# A helical minibinder against an allophanate hydrolase-related protein

The starting design is a 63-residue minibinder that rests its first and third helices against an allophanate hydrolase-related protein from Rhodoferax sp. All structures and effects described here come from computation, and none has been measured in an experiment.

Target sequence: VPTVGATAHAPHRLPAAMPDTAAFPSGLVRVAVCGAHLSGLPLNWQLTQREARLVQSTHSAPCYQLFALPGGPPYRPGMLRVAEGGAAIELEVWELSAQNFGSFVAAIPAPLGIGSVELTDGSQVQGFVCEAYATSLAKDISHLGGWRAYLRSIASNTARA

Starting binder: SPERFYEALFKLMFKLHQRYKRRNGEDEEDLRKLYERIANNEDLSIYVRVYALQFLEYIDERR

Modelled complex:
Amino acid sequence: VPTVGATAHAPHRLPAAMPDTAAFPSGLVRVAVCGAHLSGLPLNWQLTQREARLVQSTHSAPCYQLFALPGGPPYRPGMLRVAEGGAAIELEVWELSAQNFGSFVAAIPAPLGIGSVELTDGSQVQGFVCEAYATSLAKDISHLGGWRAYLRSIASNTARA
Amino acid sequence: SPERFYEALFKLMFKLHQRYKRRNGEDEEDLRKLYERIANNEDLSIYVRVYALQFLEYIDERR
């Protein structure tokens, strides 16, 4: 804070912590999706109608669990970072405008949200995460490695019937 | 394009399901026939077929 006297001493306290400017990119934002928003799946249109583009097909670092959440259709997974017992989960990284990212995020229902997701190459990206309270009664599908694999397992069982 | 076809089909299935819920099952017989046709069509992606099966399961559980 400026001192108006003839001798400006130390500046006054800086403002409270300012937002990290790296968290507000000037045009395009990347989001990692792990479930119904994957290309070819039921809610991918929510990304494409926002002019999003697929920029990477990848996996999370091997520190996540994946759960089949109730409340569909469409059903959605919940992805949760864990200290141990995690797996690498299939992801896609999509890119869209900051404005369209905002409207996309605003429509996300509980217990899902956006948080920092670590990719297998160690980089960080905003992506879908799940609040822990929602996982206690949900089926753990981490061993399948992703939502597409889970859906394929359902299709295989139905074909036998 | 195939991508646009599936996008339109997913949106249609979503809208029909929301209408079904809003109208307390008014269109159940027609929706069941539609979803059975989708689920059994081996020319369609397995993901849309599974989606149709999940709608059929939802309808059956609400009985």

On binder helix 1, Phe10 lies against the target's Gly40, Leu41 and Pro42, while Glu7 and Lys11 flank target Trp45, and Glu7 hydrogen-bonds to target Thr48. Binder Phe14 and His17 meet a second target loop at Pro74 and Pro73, respectively.

On helix 3, binder Tyr51 spans the two loops, and Gln54, Phe55 and Tyr58 follow the second. Binder Ile46, Tyr47, Val50 and Leu53 face a target helix that includes Arg148 through Thr158.

Each trial makes one swap in the best design so far, called the reference, which is initially the starting design.

## Helix 3 at positions 51 and 47

The first trial, Y51M, leaves computed binding about level. Binder Tyr51 touches both Pro42 and Pro74 of the target, whereas methionine keeps only Pro42. Elsewhere, binder Val50 gains target Leu151, and Glu7 loses its hydrogen bond to target Thr48. A flexible nonpolar chain seems an adequate substitute here, but with no gain, the reference stays.

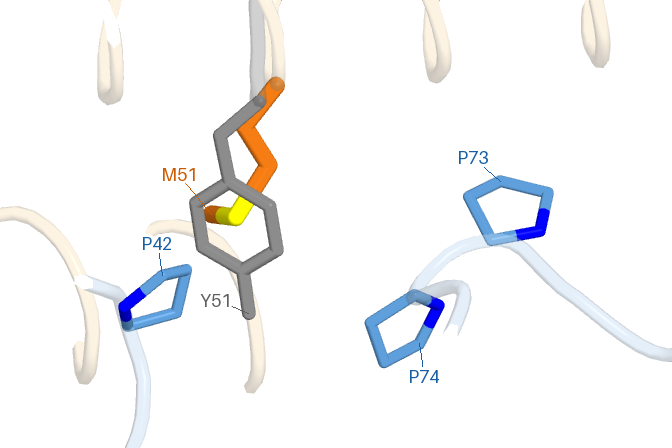
Y51M is shown beside target Pro42, Pro73 and Pro74, with the old side chain in gray, the new one in orange and target residues in blue. Here and below, any dashes link polar atoms that lie close in one sampled model; the text counts only contacts that most of the models share.

With Y47T, the design is far less likely to bind, by the model. Binder Tyr47 lies against the target's Leu41, Arg148, Leu151 and Arg152 and hydrogen-bonds to Arg152. With threonine, no reliable bound arrangement emerges. The short, branched side chain probably cannot replace the broad surface that a ring offers to leucine and to the nonpolar stems of arginines.

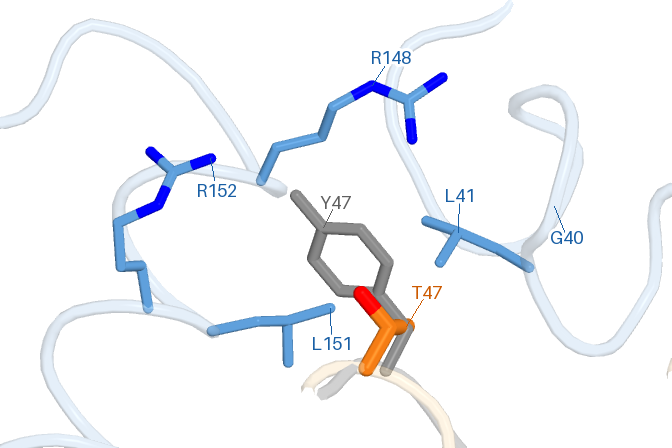
Y47T is shown with target Leu41, Arg148, Leu151 and Arg152.

Y51K is expected to give a much weaker binder. The tyrosine's contacts with target Pro42 and Pro74 give way to a complex the model cannot place with confidence. Lysine resembles methionine in length and flexibility, so the likely problem is its positive charge, which is costly to bury beside nonpolar proline rings.

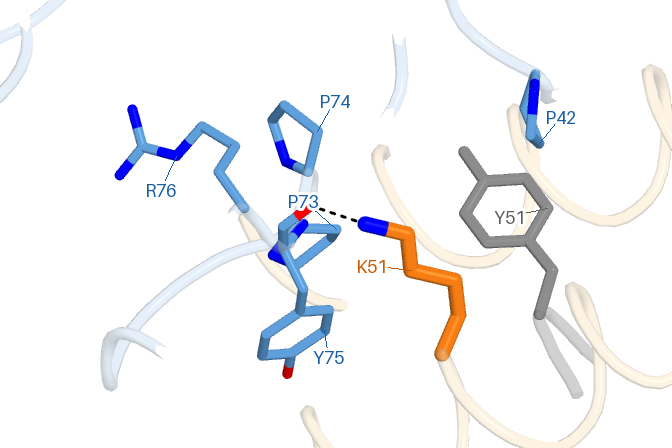
Y51K is shown with target Pro42, Pro73, Pro74, Tyr75 and Arg76.

After Y51L, computed binding is essentially unchanged. Like methionine, leucine holds target Pro42 and lets go of Pro74. Binder Glu7 loses its bond to target Thr48, and binder Tyr47 loses its packing against target Arg152. Position 51 appears able to do without an aromatic ring, though the tyrosine is retained.

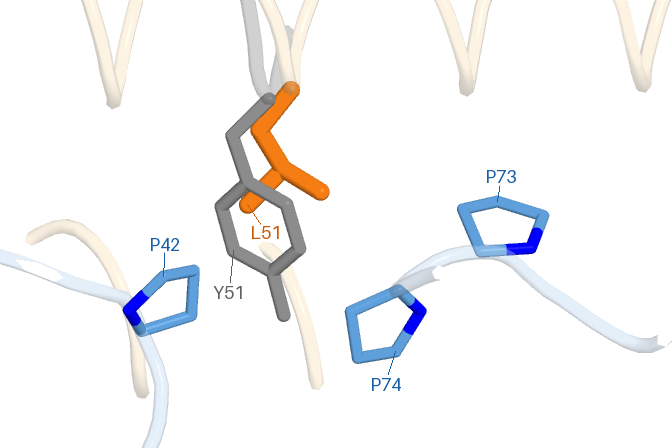
Y51L is shown near target Pro42, Pro73 and Pro74.

Computed binding drops sharply with Y51P. Proline keeps neither of the tyrosine's partners and finds no stable new one. The binder shifts: Phe10 trades target Leu41 for Pro74, Tyr47 leaves target Arg148, and Glu7 no longer bonds to target Thr48. Because proline lacks a backbone amide hydrogen, it may distort helix 3 as well as leave a gap.

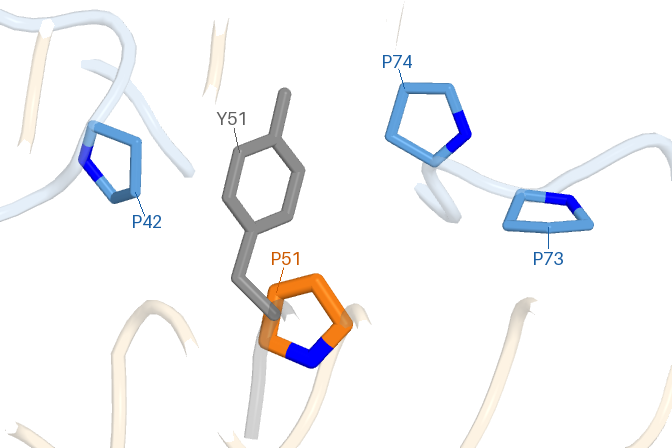
Y51P is shown alongside target Pro42, Pro73 and Pro74.

## The Pro42 loop and the surface beside Trp45

The swap F10V makes binding much less likely, by the model. Binder Phe10 covers the target's Gly40, Leu41 and Pro42, but valine reaches only Pro42. Glycine has no side chain and leaves the loop backbone open to a flat ring. Valine is nonpolar too, but presumably too short to cover that surface.

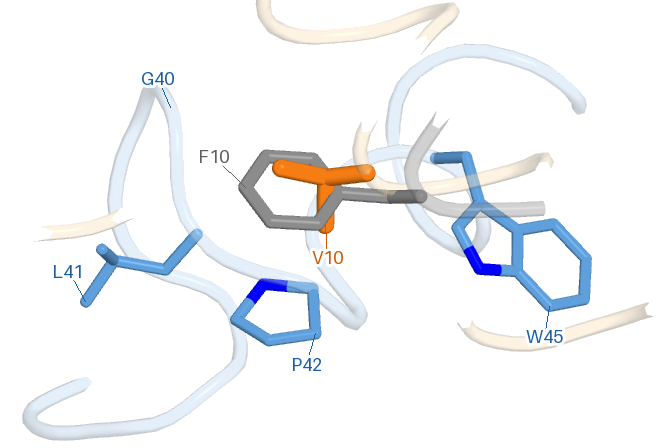
F10V is shown with target Gly40, Leu41, Pro42 and Trp45.

With Y51W, computed binding goes down. Tryptophan touches target Pro42 and Pro74 just as tyrosine does, while binder Glu7 loses its bond to target Thr48 and binder Tyr47 its packing against target Arg152. Leucine incurs those same losses without a penalty, so they are an incomplete explanation. The larger ring may simply fit less comfortably.

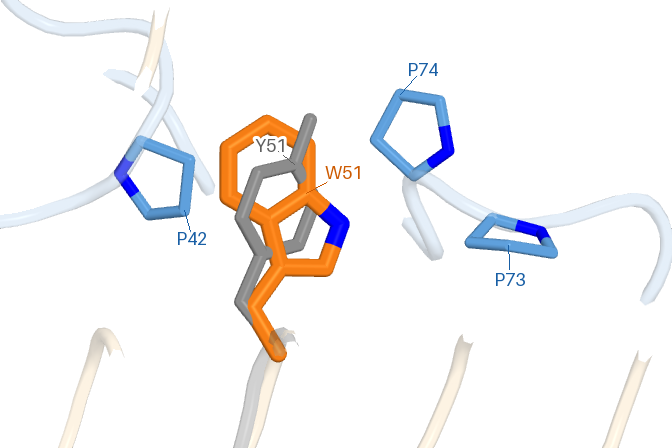
Y51W is shown next to target Pro42, Pro73 and Pro74.

F14Y is expected to produce a stronger binder. Binder Phe14 touches only target Pro74, and tyrosine keeps that contact while adding Leu43 and Trp45. No hydrogen bond appears for the new hydroxyl, so the benefit probably comes from a slightly longer side chain bridging neighboring parts of the target. This design becomes the reference, and Tyr14 is carried forward.

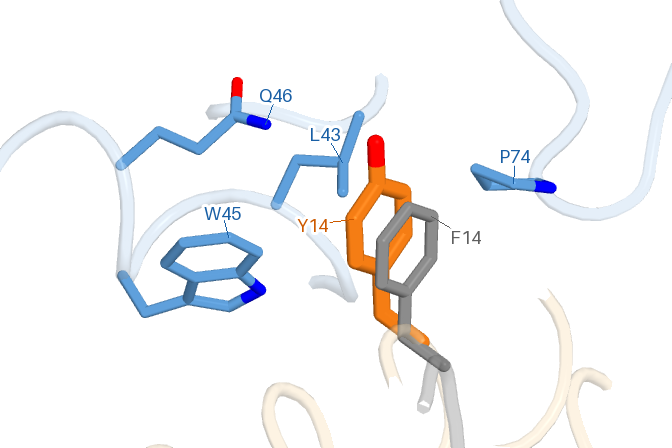
F14Y is shown among target Leu43, Trp45, Gln46 and Pro74.

## Position 58 and the Pro73 loop

Y58E lowers computed binding relative to the new reference. Binder Tyr58 rests on target Pro73, whereas glutamate only grazes Gly72 and Pro73. Binder Tyr51 picks up Pro73, but His17 loses it, and Tyr14 loses target Leu43 and Trp45. A carboxylate is a poor partner for a proline ring, and the swap seems to loosen helix 1 as well.

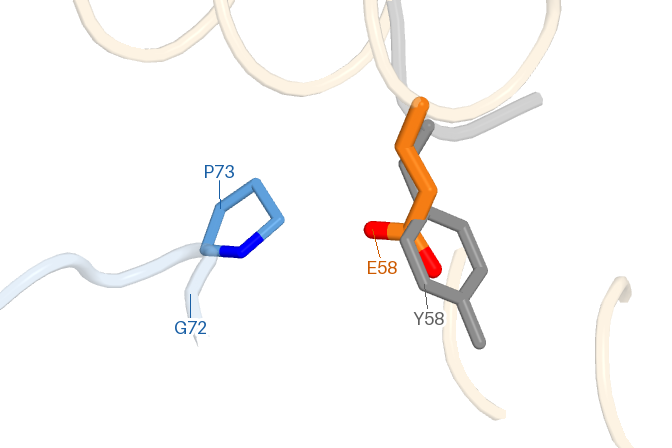
Y58E is shown beside target Gly72 and Pro73.

The Y58L design is expected to be a far weaker binder. Leucine still touches target Pro73, but the binder settles differently. Its Tyr14 gains target Pro73 and loses Leu43, Val50 reaches target Ile154, and Tyr51 bonds to the backbone of target Tyr75. Binder Phe10 leaves target Gly40, and the Glu7 bond to target Thr48 disappears. Since both replacements fare worse, the tyrosine's shape may help seat the binder in a way that nonpolar character alone cannot.

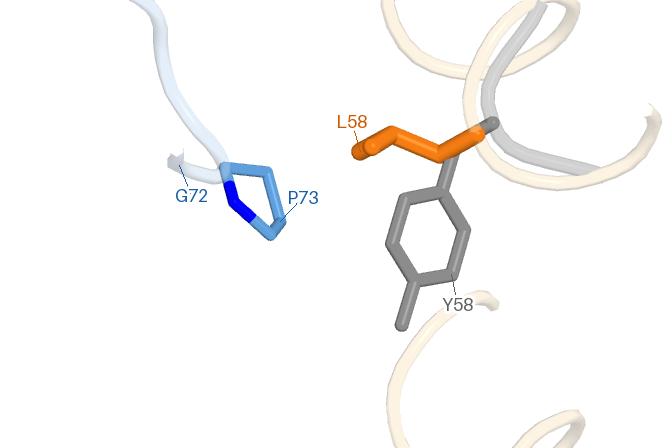
Y58L is shown with target Gly72 and Pro73.

## The aromatic side chains around Leu41 and Pro42

Computed binding falls steeply with F10R. Arginine reaches target Gly40, Leu41 and Pro42, as phenylalanine does, and even adds a hydrogen bond to the Leu41 backbone. The contacts alone therefore do not explain the result. A plausible cost is stripping water from a charged group at a largely nonpolar site, which a hydrogen bond may not repay.

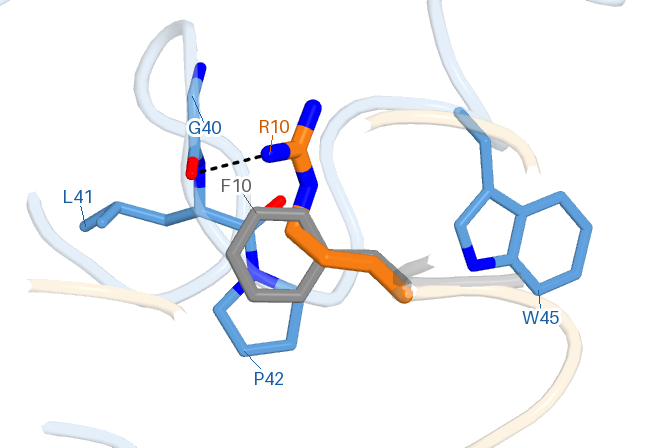
F10R is shown against target Gly40, Leu41, Pro42 and Trp45.

Y51F leaves the design less likely to bind, by the model. Phenylalanine preserves the contacts with target Pro42 and Pro74, and the lost hydroxyl has no hydrogen bond to the target in the reference. The cause is unclear from the contacts. Methionine and leucine also lack a hydroxyl and are tolerated, although those trials have phenylalanine at binder position 14.

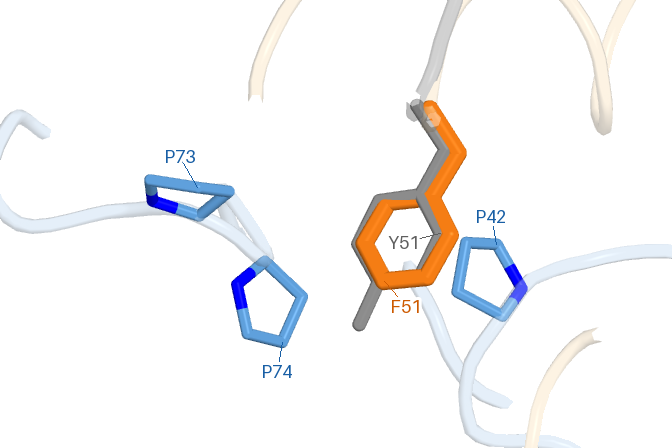
Y51F is shown near target Pro42, Pro73 and Pro74.

For Y47F, computed binding holds roughly steady. The ring still lies against target Leu41, Arg148, Leu151 and Arg152, and only the hydrogen bond to Arg152 goes. Threonine, which has a hydroxyl but no ring, fares far worse, so the ring appears to do most of the work here. The reference keeps Tyr47.

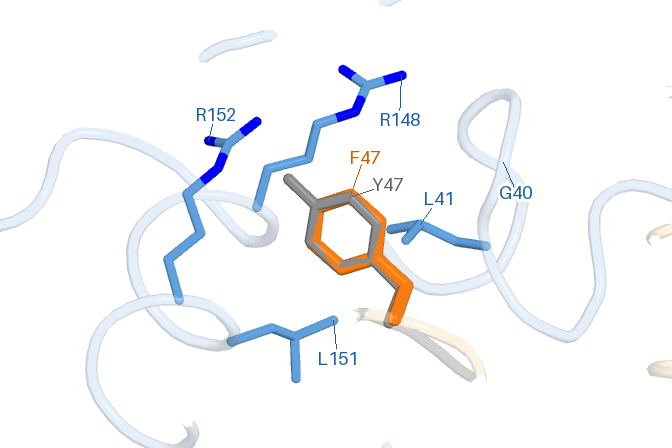
Y47F is shown among target Leu41, Arg148, Leu151 and Arg152.

F10A is expected to make a much weaker binder. Alanine retains target Pro42 but gives up Gly40 and Leu41, as valine does. Alanine suits helices well, which points to lost coverage as the likelier cause. Taken with the arginine result, this suggests that binder position 10 needs both reach and nonpolar character.

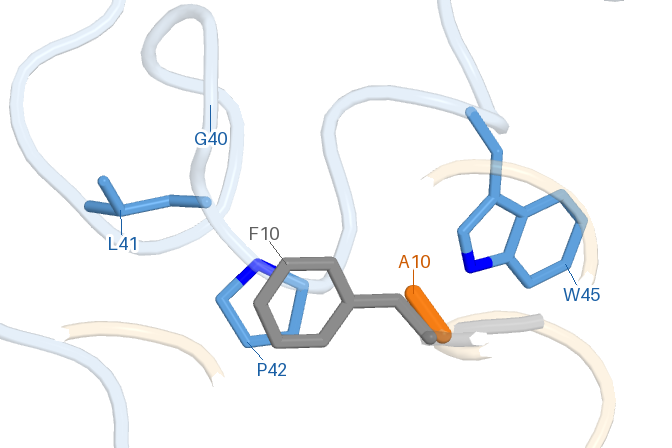
F10A is shown with target Gly40, Leu41, Pro42 and Trp45.

## Helix 1 opposite Pro73 and Pro74

With H17Q, computed binding goes up. Binder His17 lies against target Pro73, while glutamine only brushes it. The new interaction comes one helical turn away, where binder Lys21 hydrogen-bonds to the Pro73 backbone. Replacing a rigid ring with a flexible amide may let the lysine approach the loop. The design, carrying Tyr14 and Gln17, becomes the reference.

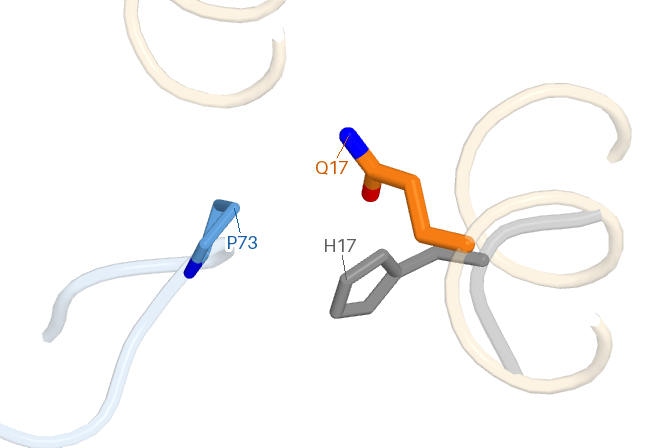
H17Q is shown beside target Pro73.

The Y14A design is less likely to bind, by the model. Tyrosine's contacts with target Leu43, Trp45 and Pro74 vanish, and alanine makes no lasting ones. Binder Phe10 also loses target Gly40, and Lys11 loses a hydrogen bond that it makes to target Gln49 in the reference. On helix 3, Ile46 gains target Arg152 and Val50 gains Leu151 and Ile154, without making up the difference. The predicted order of tyrosine, phenylalanine and alanine suggests that reach matters at position 14.

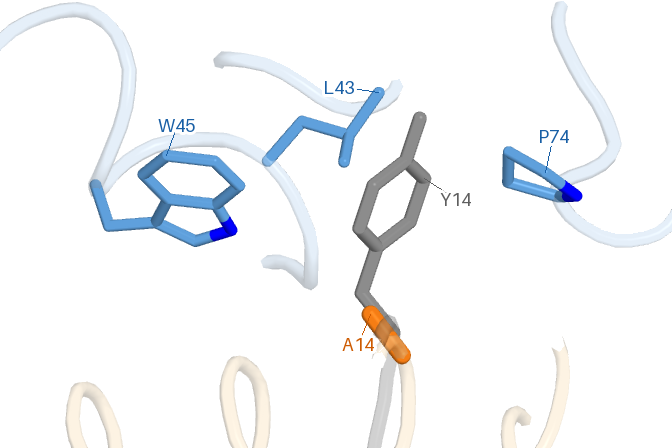
Y14A is shown with target Leu43, Trp45 and Pro74.

## The complex as a whole

The best design combines F14Y and H17Q. Its interface is predicted with confidence, and it is expected to be a far stronger binder than the starting design.

Final binder: SPERFYEALFKLMYKLQQRYKRRNGEDEEDLRKLYERIANNEDLSIYVRVYALQFLEYIDERR

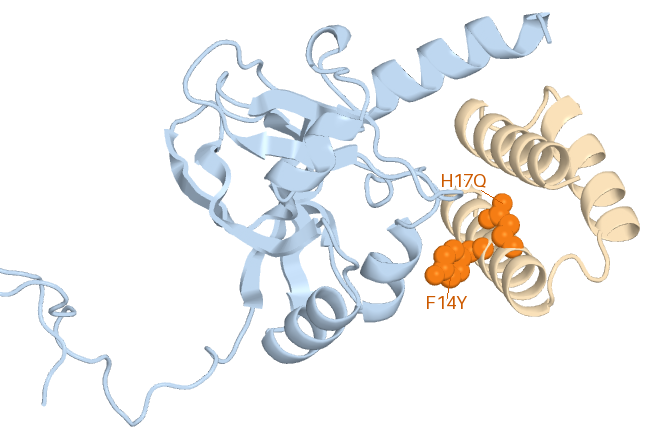
The final complex is shown with the target in pale blue, the binder in pale orange and the side chains changed by F14Y and H17Q as orange spheres.

## What the target asks of a binder

The predictions favor aromatic side chains spread over the target's proline-bearing loops and the neighboring helix. Binder position 10 does best with phenylalanine across target Gly40, Leu41 and Pro42. Position 47 calls for a ring against target Leu41, Arg148, Leu151 and Arg152, with the hydroxyl optional. Tyrosine is preferred at position 14, bridging target Leu43, Trp45 and Pro74, and at position 58, over target Pro73.

Binder position 51 accepts tyrosine, methionine or leucine against target Pro42, but tryptophan and phenylalanine lower computed binding. At position 17, glutamine is favored over histidine, possibly because it lets binder Lys21 bond to the target backbone.

The predictions argue against small side chains at positions 10, 14 and 47, proline at 51, leucine at 58, and the charged residues tried at 10, 51 and 58. Keeping a contact or adding a hydrogen bond does not ensure better computed binding, and the shape and polarity of the side chain appear to matter at least as much.